Interviewer: The target is a phage head closure protein from Paraburkholderia: MRIGDFNQRATLQAPDDGREEGGQPSTQWVDVAKGVPCNVLANTGRAQIAAGADVSIVQASVRVRWRTDVTAGMRLVSGGATFSIKAVLPDFAKRNFVDLVCEVID

The starting nanobody is: EVQLVESGGGLVQAGESLRLSCAASGSIASFPVVGWYRQPPGKQREGVAAIYGEVGTKYAESVKGRFAISKANAKNTVYLQMNSLRPEDTAVYYCKVYVGGRWYWGQGTQVTVSS

This is the structural model for those sequences.
């Protein structure tokens, strides 16, 4: 892994269906890690047909340093963009990085 | 998939302490969120305390200063130390974790605080 490949920073968030005091339901995002070094490797738009409807999906591959606490359903926030994590592809052989297959959300 | 088993509940008097334990079948070091929730009688389930990855812990306002969440990664166990218990802390307490895109819940353990 080259030094400098991780030239961006993102906040890693998990969905929190937990309750504030008073029992009111809310879907909120909570920070799990801040300042996560990352690199957006690709940003590819594609059209996808699902169940009789066309859906445009913008994908990005986001690389982070090796970690084991990232799962599908989490998201990365960097700059003005939000990356919804759909799949986690760890570098099991060398444990240098984890590639995250993401949908871009604005 | 992930199984969670709570223990340590019971009947105590106001002002006393309890420690709850939650044993997990998976490696809790890899869980982005671990926490405790409770359901008081006749009320909706509410968050009590949680550990969020690297950023730390969060507590419900009603338990700050009295409850402490911790985890022992080597034992795959999450703890809730409950001090200065009050009757309004009476509830079923649930361990809850986020991993693999899902939330997993334990079976719950009853805590009853008598005045």
């Amino acid at each position: 892994m080259r030094i400098g490949d991780f030239n961006q920073r993102a906040t890693l968030q998990a969905p929190d269906d937990g309750r504030e005091e008073g029992g009111q339901p809310s879907t909120q995002w909570v920070d799990v890690a801040k300042g996560v070094p990352c690199n957006v490797l690709a940003n590819t738009g594609r059209a996808q047909i699902a169940a009789g409807a066309d859906v445009s999906i913008v994908q990005a591959s986001v690389r982070v340093r090796w970690r084991t606490d990232v799962t599908a359903g989490m998201r990365l926030v960097s700059g003005g963009a939000t990356f919804s994590i759909k799949a986690v592809l760890p570098d099991f052989a060398k444990r240098n990085f984890v590639d995250l297959v993401c949908e871009v959300i604005d | 998939e992930v199984q969670l088993v709570e223990s340590g509940g019971g009947l105590v008097q106001a002002g006393e302490s309890l420690r709850l334990s939650c044993a997990a079948s998976g490696s809790i070091a890899s869980f982005p969120v671990v926490g405790w929730y409770r359901q008081p009688p006749g009320k909706q389930r509410e968050g009590v305390a949680a550990i969020y990855g690297e950023v730390g812990t969060k507590y419900a306002e009603s338990v700050k200063g009295r409850f402490a969440i911790s985890k022992a990664n080597a034992k795959n166990t999450v703890y809730l130390q409950m001090n200065s218990l009050r009757p309004e802390d009476t509830a079923v307490y649930y361990c809850k974790v986020y991993v693999g895109g899902r939330w997993y819940w334990g079976q719950g353990t009853q805590v009853t605080v008598s005045s």

Designer: All structures and binding effects here are computational predictions, with no experimental measurements behind them.

Interviewer: Numbering each chain sequentially, does V33I in the binder's CDR1 push predicted affinity up or down?

Designer: Neither direction, it seems. Valine grazes target A14, and the longer isoleucine also reaches target V30 and V32, but only faintly. Binder V55 meanwhile loses its backbone hydrogen bond to target V32 and its packing on A33. The starting design remains the running best.

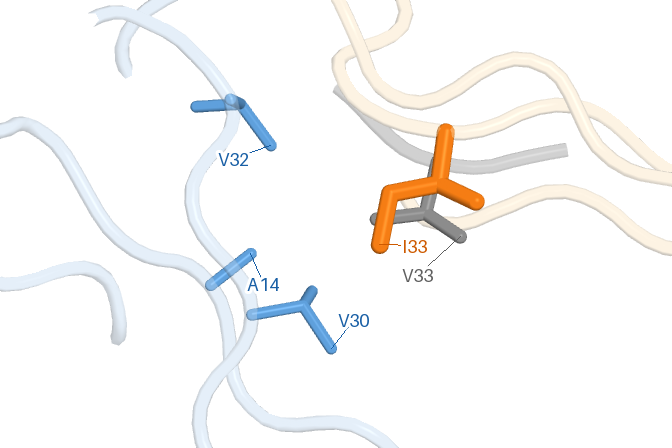
V33I near target A14, V30 and V32, with the old side chain gray, the new one orange and target residues blue. Only one of the repeated predictions is pictured each time, with dashes for its possible hydrogen bonds; a bond that most other predictions lack is treated as absent in the text.

Interviewer: Is P32L/Y52L expected to enhance or reduce affinity?

Designer: To reduce it. Binder P32 rests on target V32 and M74, while Y52 in CDR2 hydrogen-bonds to target D16 and lies against V30. Leucine cannot make that bond, but the variant has no reliable pose, and either mutation could be responsible.

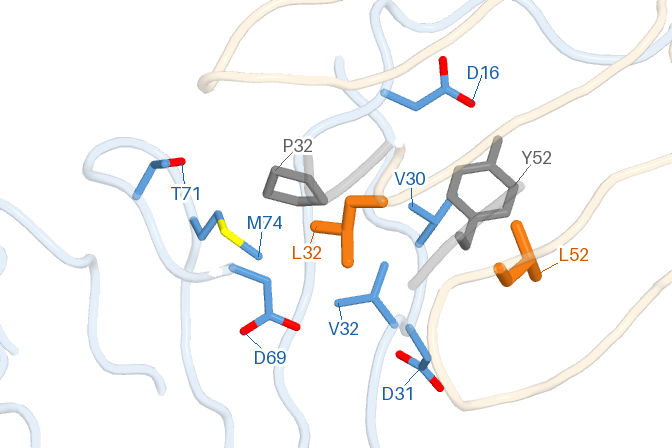
P32L/Y52L beside target D16, V30, V32 and M74.

Interviewer: Does Y98E, in CDR3, make this a weaker binder in the predictions?

Designer: Yes, much weaker. The tyrosine covers target A14 and P15 and hydrogen-bonds to the backbone of A72. With glutamate the binder has no convincing placement, plausibly because a charge replaces a ring on a nonpolar patch.

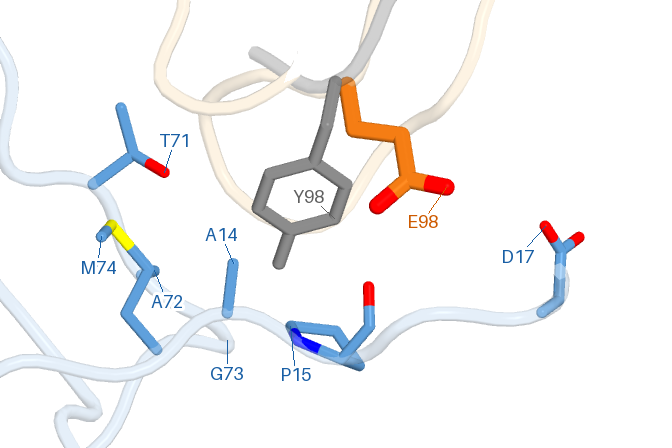
Y98E laid onto the earlier pose, near target A14, P15 and A72.

Interviewer: Which way does P32S/G53K move predicted affinity?

Designer: Sharply down, leaving the pose uncertain. Serine offers less nonpolar surface to target V32 and M74, and lysine adds bulk and charge where glycine just brushes target V32. I can't separate the two effects.

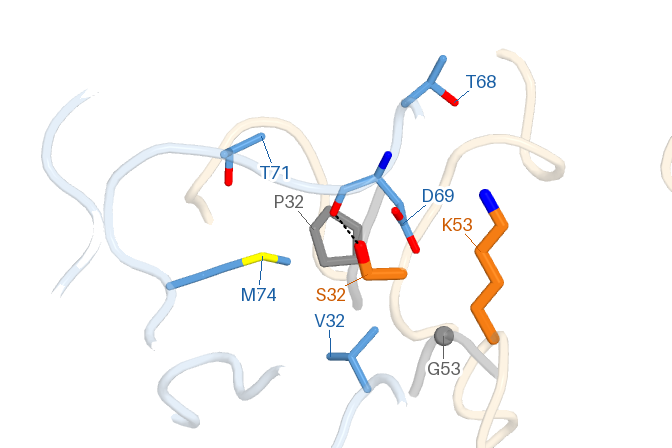
P32S/G53K near target V32, D69 and M74.

Interviewer: Should we expect W103T to enhance or reduce affinity?

Designer: Neither. This CDR3 tryptophan lies across target P15, D16 and D17, whereas threonine only skims D17. Binder V55 loses its backbone bond to target V32, but binder Y37 gains a hydrogen bond to D16, which may compensate. The running best is unchanged.

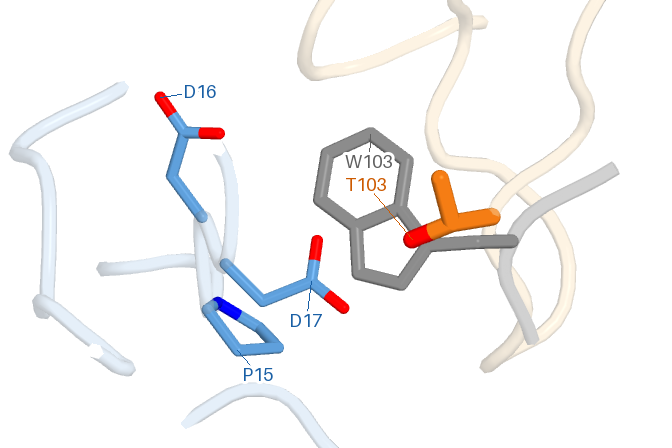
W103T beside target P15, D16 and D17.

Interviewer: Is P32V/V99T modelled as a weaker binder?

Designer: No, a stronger one, and it becomes the running best. Binder position 32 keeps its contact with target V32 and trades M74 for D69. Position 99 in CDR3 goes from grazing target T71 to no lasting contact. Binder S30 now packs against D69 and Y98 against M74, although V55 loses its backbone bond. The loops may settle better, but neither mutation can take sole credit.

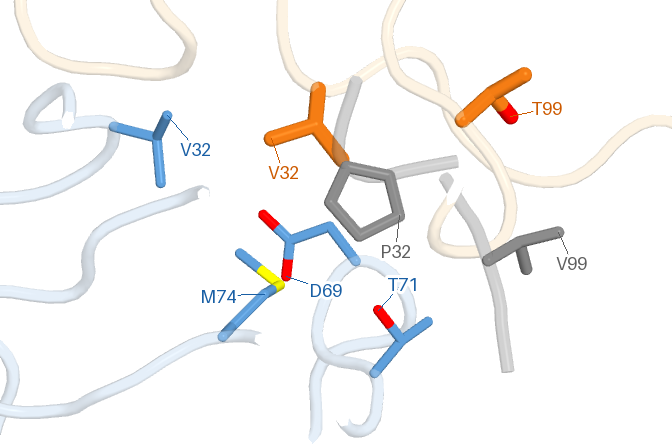
P32V/V99T near target V32, D69, T71 and M74.

Interviewer: On that background, does S30V/W103T send computed affinity up or down?

Designer: Up, so both mutations carry forward. In CDR1, valine gives up serine's hydrogen bond to target T68 but stays against D69. T103 loses tryptophan's bond to the target P15 backbone and its packing on D16 and D17, keeping only a faint touch on D17. Those losses don't explain the gain. W103T was neutral earlier, which hints at S30V, but the background differs.

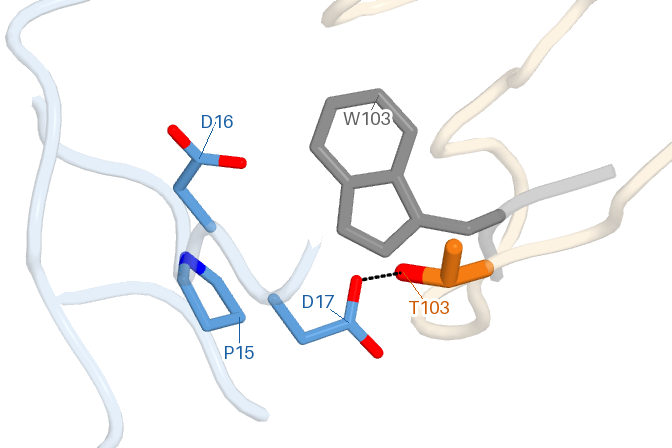
The W103T mutation of this pair, beside target P15, D16 and D17.

Interviewer: Is Y52F/Y98V predicted to be affinity-enhancing or affinity-reducing?

Designer: Strongly reducing, with no dependable pose. Phenylalanine keeps the ring that meets target V30 but lacks the hydroxyl. Valine is probably too small to span target A14, P15 and M74 as Y98 does, though the pair leaves the cause open.

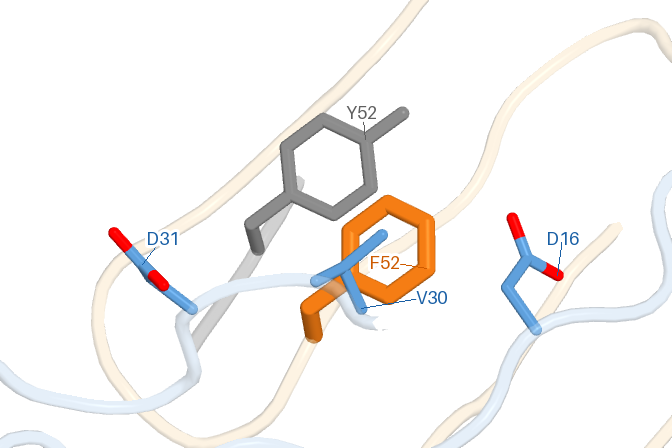
The Y52F mutation of this pair, near target D16, V30 and D31.

Interviewer: Does I28V weaken predicted binding?

Designer: No, it is about the same. Neither side chain at this CDR1 position makes a persistent target contact, so trimming a carbon probably matters little. The running best keeps isoleucine.

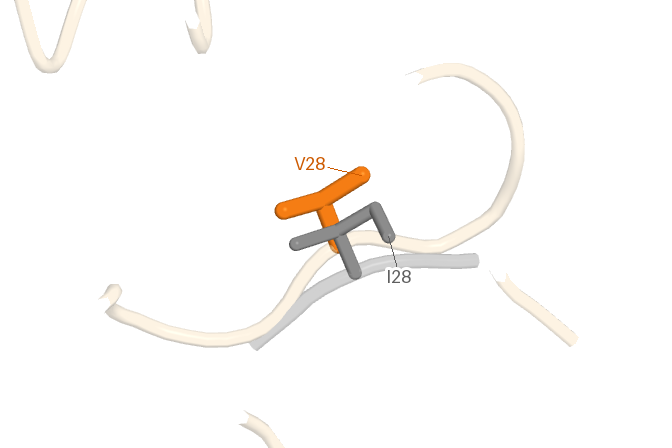
I28V, with no target residue close enough to be drawn.

Interviewer: Does Y52M/T103K raise or lower modelled affinity?

Designer: It lowers it greatly, and the binder cannot be placed with confidence. Methionine replaces the ring against target V30, and lysine replaces a threonine that hardly meets target D17. A positive charge near an aspartate sounds attractive, but it does not rescue this design.

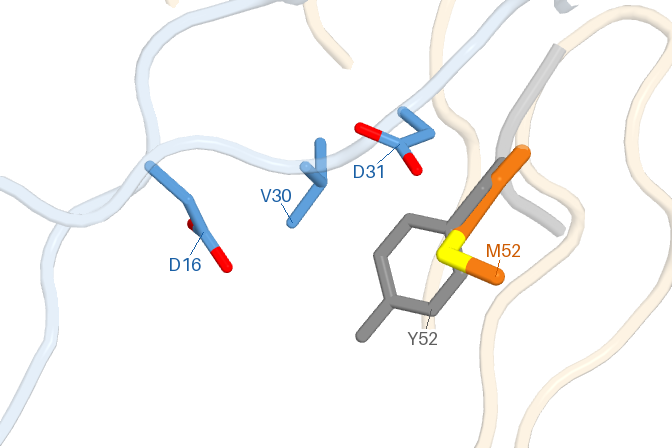
The Y52M mutation of this pair, near target D16, V30 and D31.

Interviewer: Would you expect G100V/G101V to enhance or reduce affinity?

Designer: The predicted reduction is large, and the pose is unresolved. Binder G100 brushes target T71, and G101 hydrogen-bonds to it through the backbone. Glycine permits tight turns, so branched side chains may distort CDR3 or crowd the target.

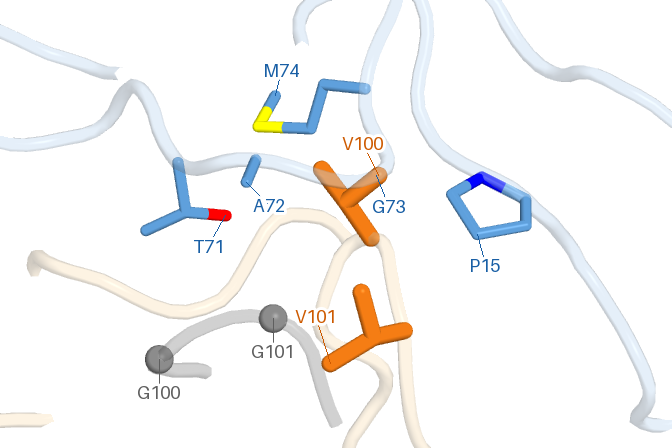
G100V/G101V laid onto the earlier pose, near target T71, A72 and G73.

Interviewer: Is Y52F/Y98E a weaker binder, as computed?

Designer: Yes, far weaker, with no trustworthy pose. Position 52 loses its hydroxyl beside target V30, and a charge replaces the ring on target A14, P15 and M74. Y98E alone was very damaging earlier, so it may be enough here.

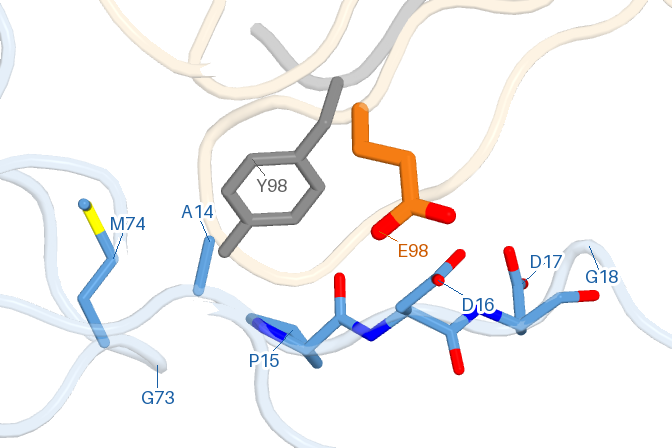
The Y98E mutation of this pair, laid onto the earlier pose near target A14, P15 and M74.

Interviewer: On the current running best, does V33I push predicted affinity up or down?

Designer: Up, making it the new running best. Valine only skims target A14, V30 and V32, while isoleucine packs against D16, V30 and V32. The same mutation was neutral at the start, so the intervening changes seem to position it where its extra carbon fills a gap.

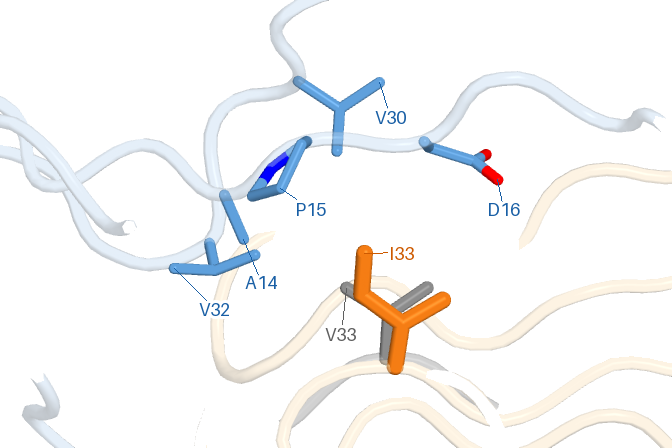
V33I among target A14, D16, V30 and V32.

Interviewer: Is Y98L expected to enhance or reduce affinity?

Designer: To reduce it greatly. Leucine keeps target P15 and picks up T71, but lets go of A14 and M74. Binder I33 also loses target V30, and binder V55 loses K34. Being hydrophobic is apparently insufficient, and the broad ring may help seat the other loops.

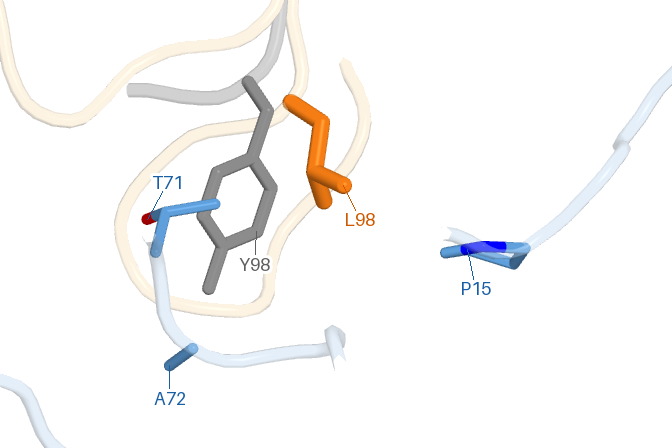
Y98L near target P15, T71 and A72, with the old binder laid onto the new pose.

Interviewer: Does Y98F give a weaker binder in the model?

Designer: Yes, weaker, though less severely than leucine. Phenylalanine retains target A14, P15 and M74, and binder I33 gains packing on A14, so the contacts don't account for the drop. The hydroxyl seems to matter, although its bond to target A72 in the starting design isn't evident in the running best.

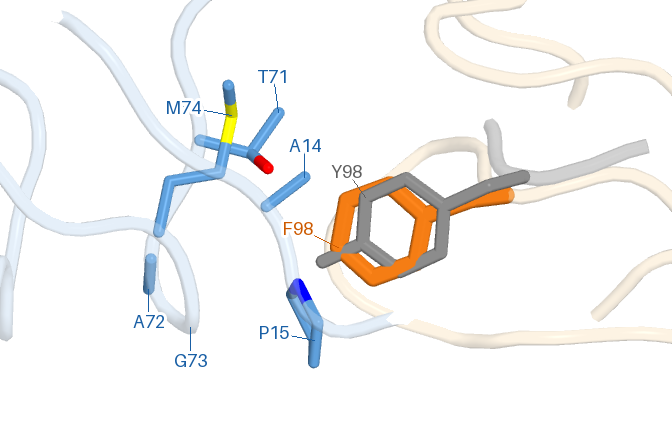
Y98F near target A14, P15, A72 and M74.

Interviewer: Which way does Y52M alone take predicted affinity?

Designer: Down. Methionine still lies against target V30 but loses tyrosine's hydrogen bond to D16, and binder Y98 slips off target M74. Position 52 appears to need a polar tip as well as a packing surface.

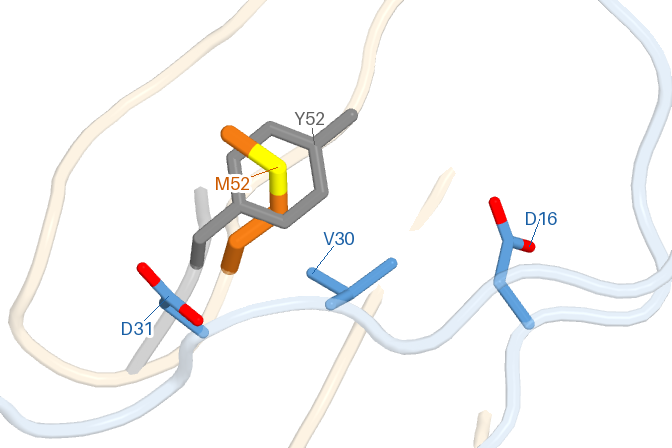
Y52M beside target D16, V30 and D31.

Interviewer: Is restoring the binder's proline with V32P expected to enhance or reduce affinity?

Designer: To reduce it sharply. Valine sits against target V32 and D69, and with proline no credible pose emerges. The starting design accommodated proline, so its rigid backbone may conflict with the changes since made at binder positions 30 and 33.

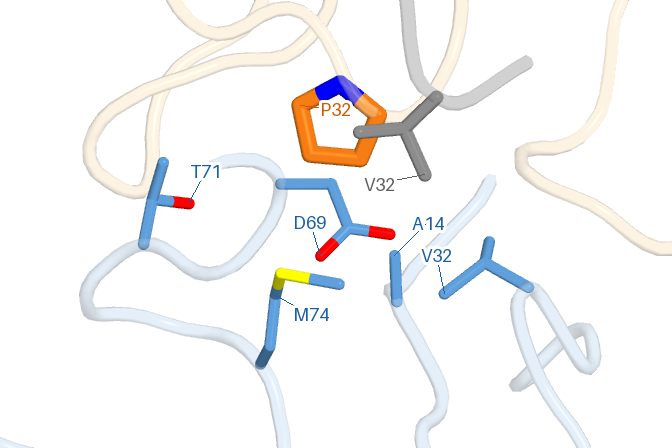
V32P near target V32, D69 and M74.

Interviewer: Does V32Y/I33Y make the predicted binding weaker?

Designer: Yes, much weaker, and the placement is uncertain. Binder V32 fits against target V32 and D69, and I33 against target D16, V30 and V32. Adjacent tyrosines may overfill that space, though neither is isolated here.

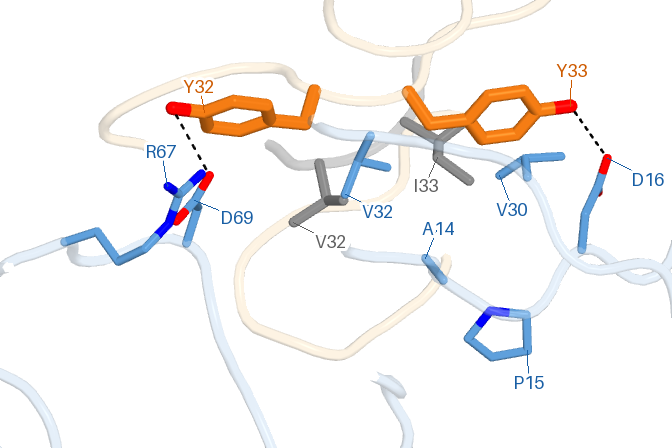
V32Y/I33Y near target D16, V30, V32 and D69.

Interviewer: Which design is best overall, and what does this target want?

Designer: The best carries S30V/P32V/V33I/V99T/W103T: EVQLVESGGGLVQAGESLRLSCAASGSIAVFVIVGWYRQPPGKQREGVAAIYGEVGTKYAESVKGRFAISKANAKNTVYLQMNSLRPEDTAVYYCKVYTGGRTYWGQGTQVTVSS

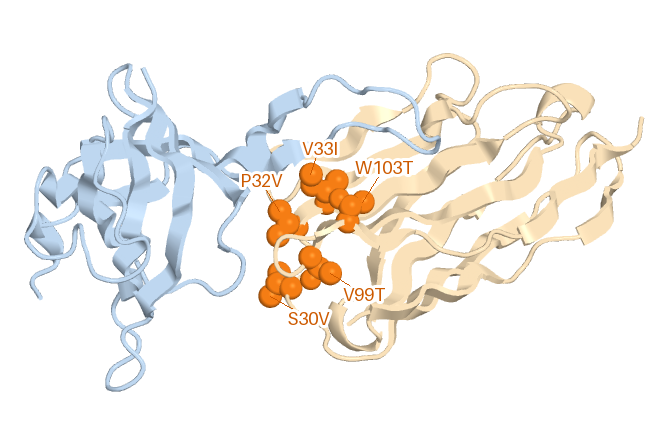
The final complex, with the target pale blue, the binder pale orange and side chains that differ from the start as orange spheres.

Designer: It is predicted to bind far better than the start, with moderate confidence in the interface.

The predictions favor compact, branched hydrophobic side chains in CDR1: binder V30 against target T68 and D69, V32 against target V32 and D69, and I33 against target D16, V30 and V32. They also favor two tyrosines. Binder Y52 packs on target V30 and hydrogen-bonds to D16, while Y98 covers target A14, P15 and M74, where even phenylalanine falls short.

Other modelled contacts come from binder E54, with a salt bridge to target R67 and a backbone bond to target V32, although it sits near the like charge of D69. Binder V55 lies along target D31 to K34, K96 pairs with target D16, and the G101 backbone bonds to target T71. Positions 54, 55 and 96 are never varied, so their ideal side chains remain unknown. Position 103 does not need tryptophan.

The predictions argue against charged or aliphatic residues at binder position 98, methionine at 52, proline at 32 in the final CDR1, paired tyrosines at 32 and 33, and replacing both glycines at 100 and 101 with valine.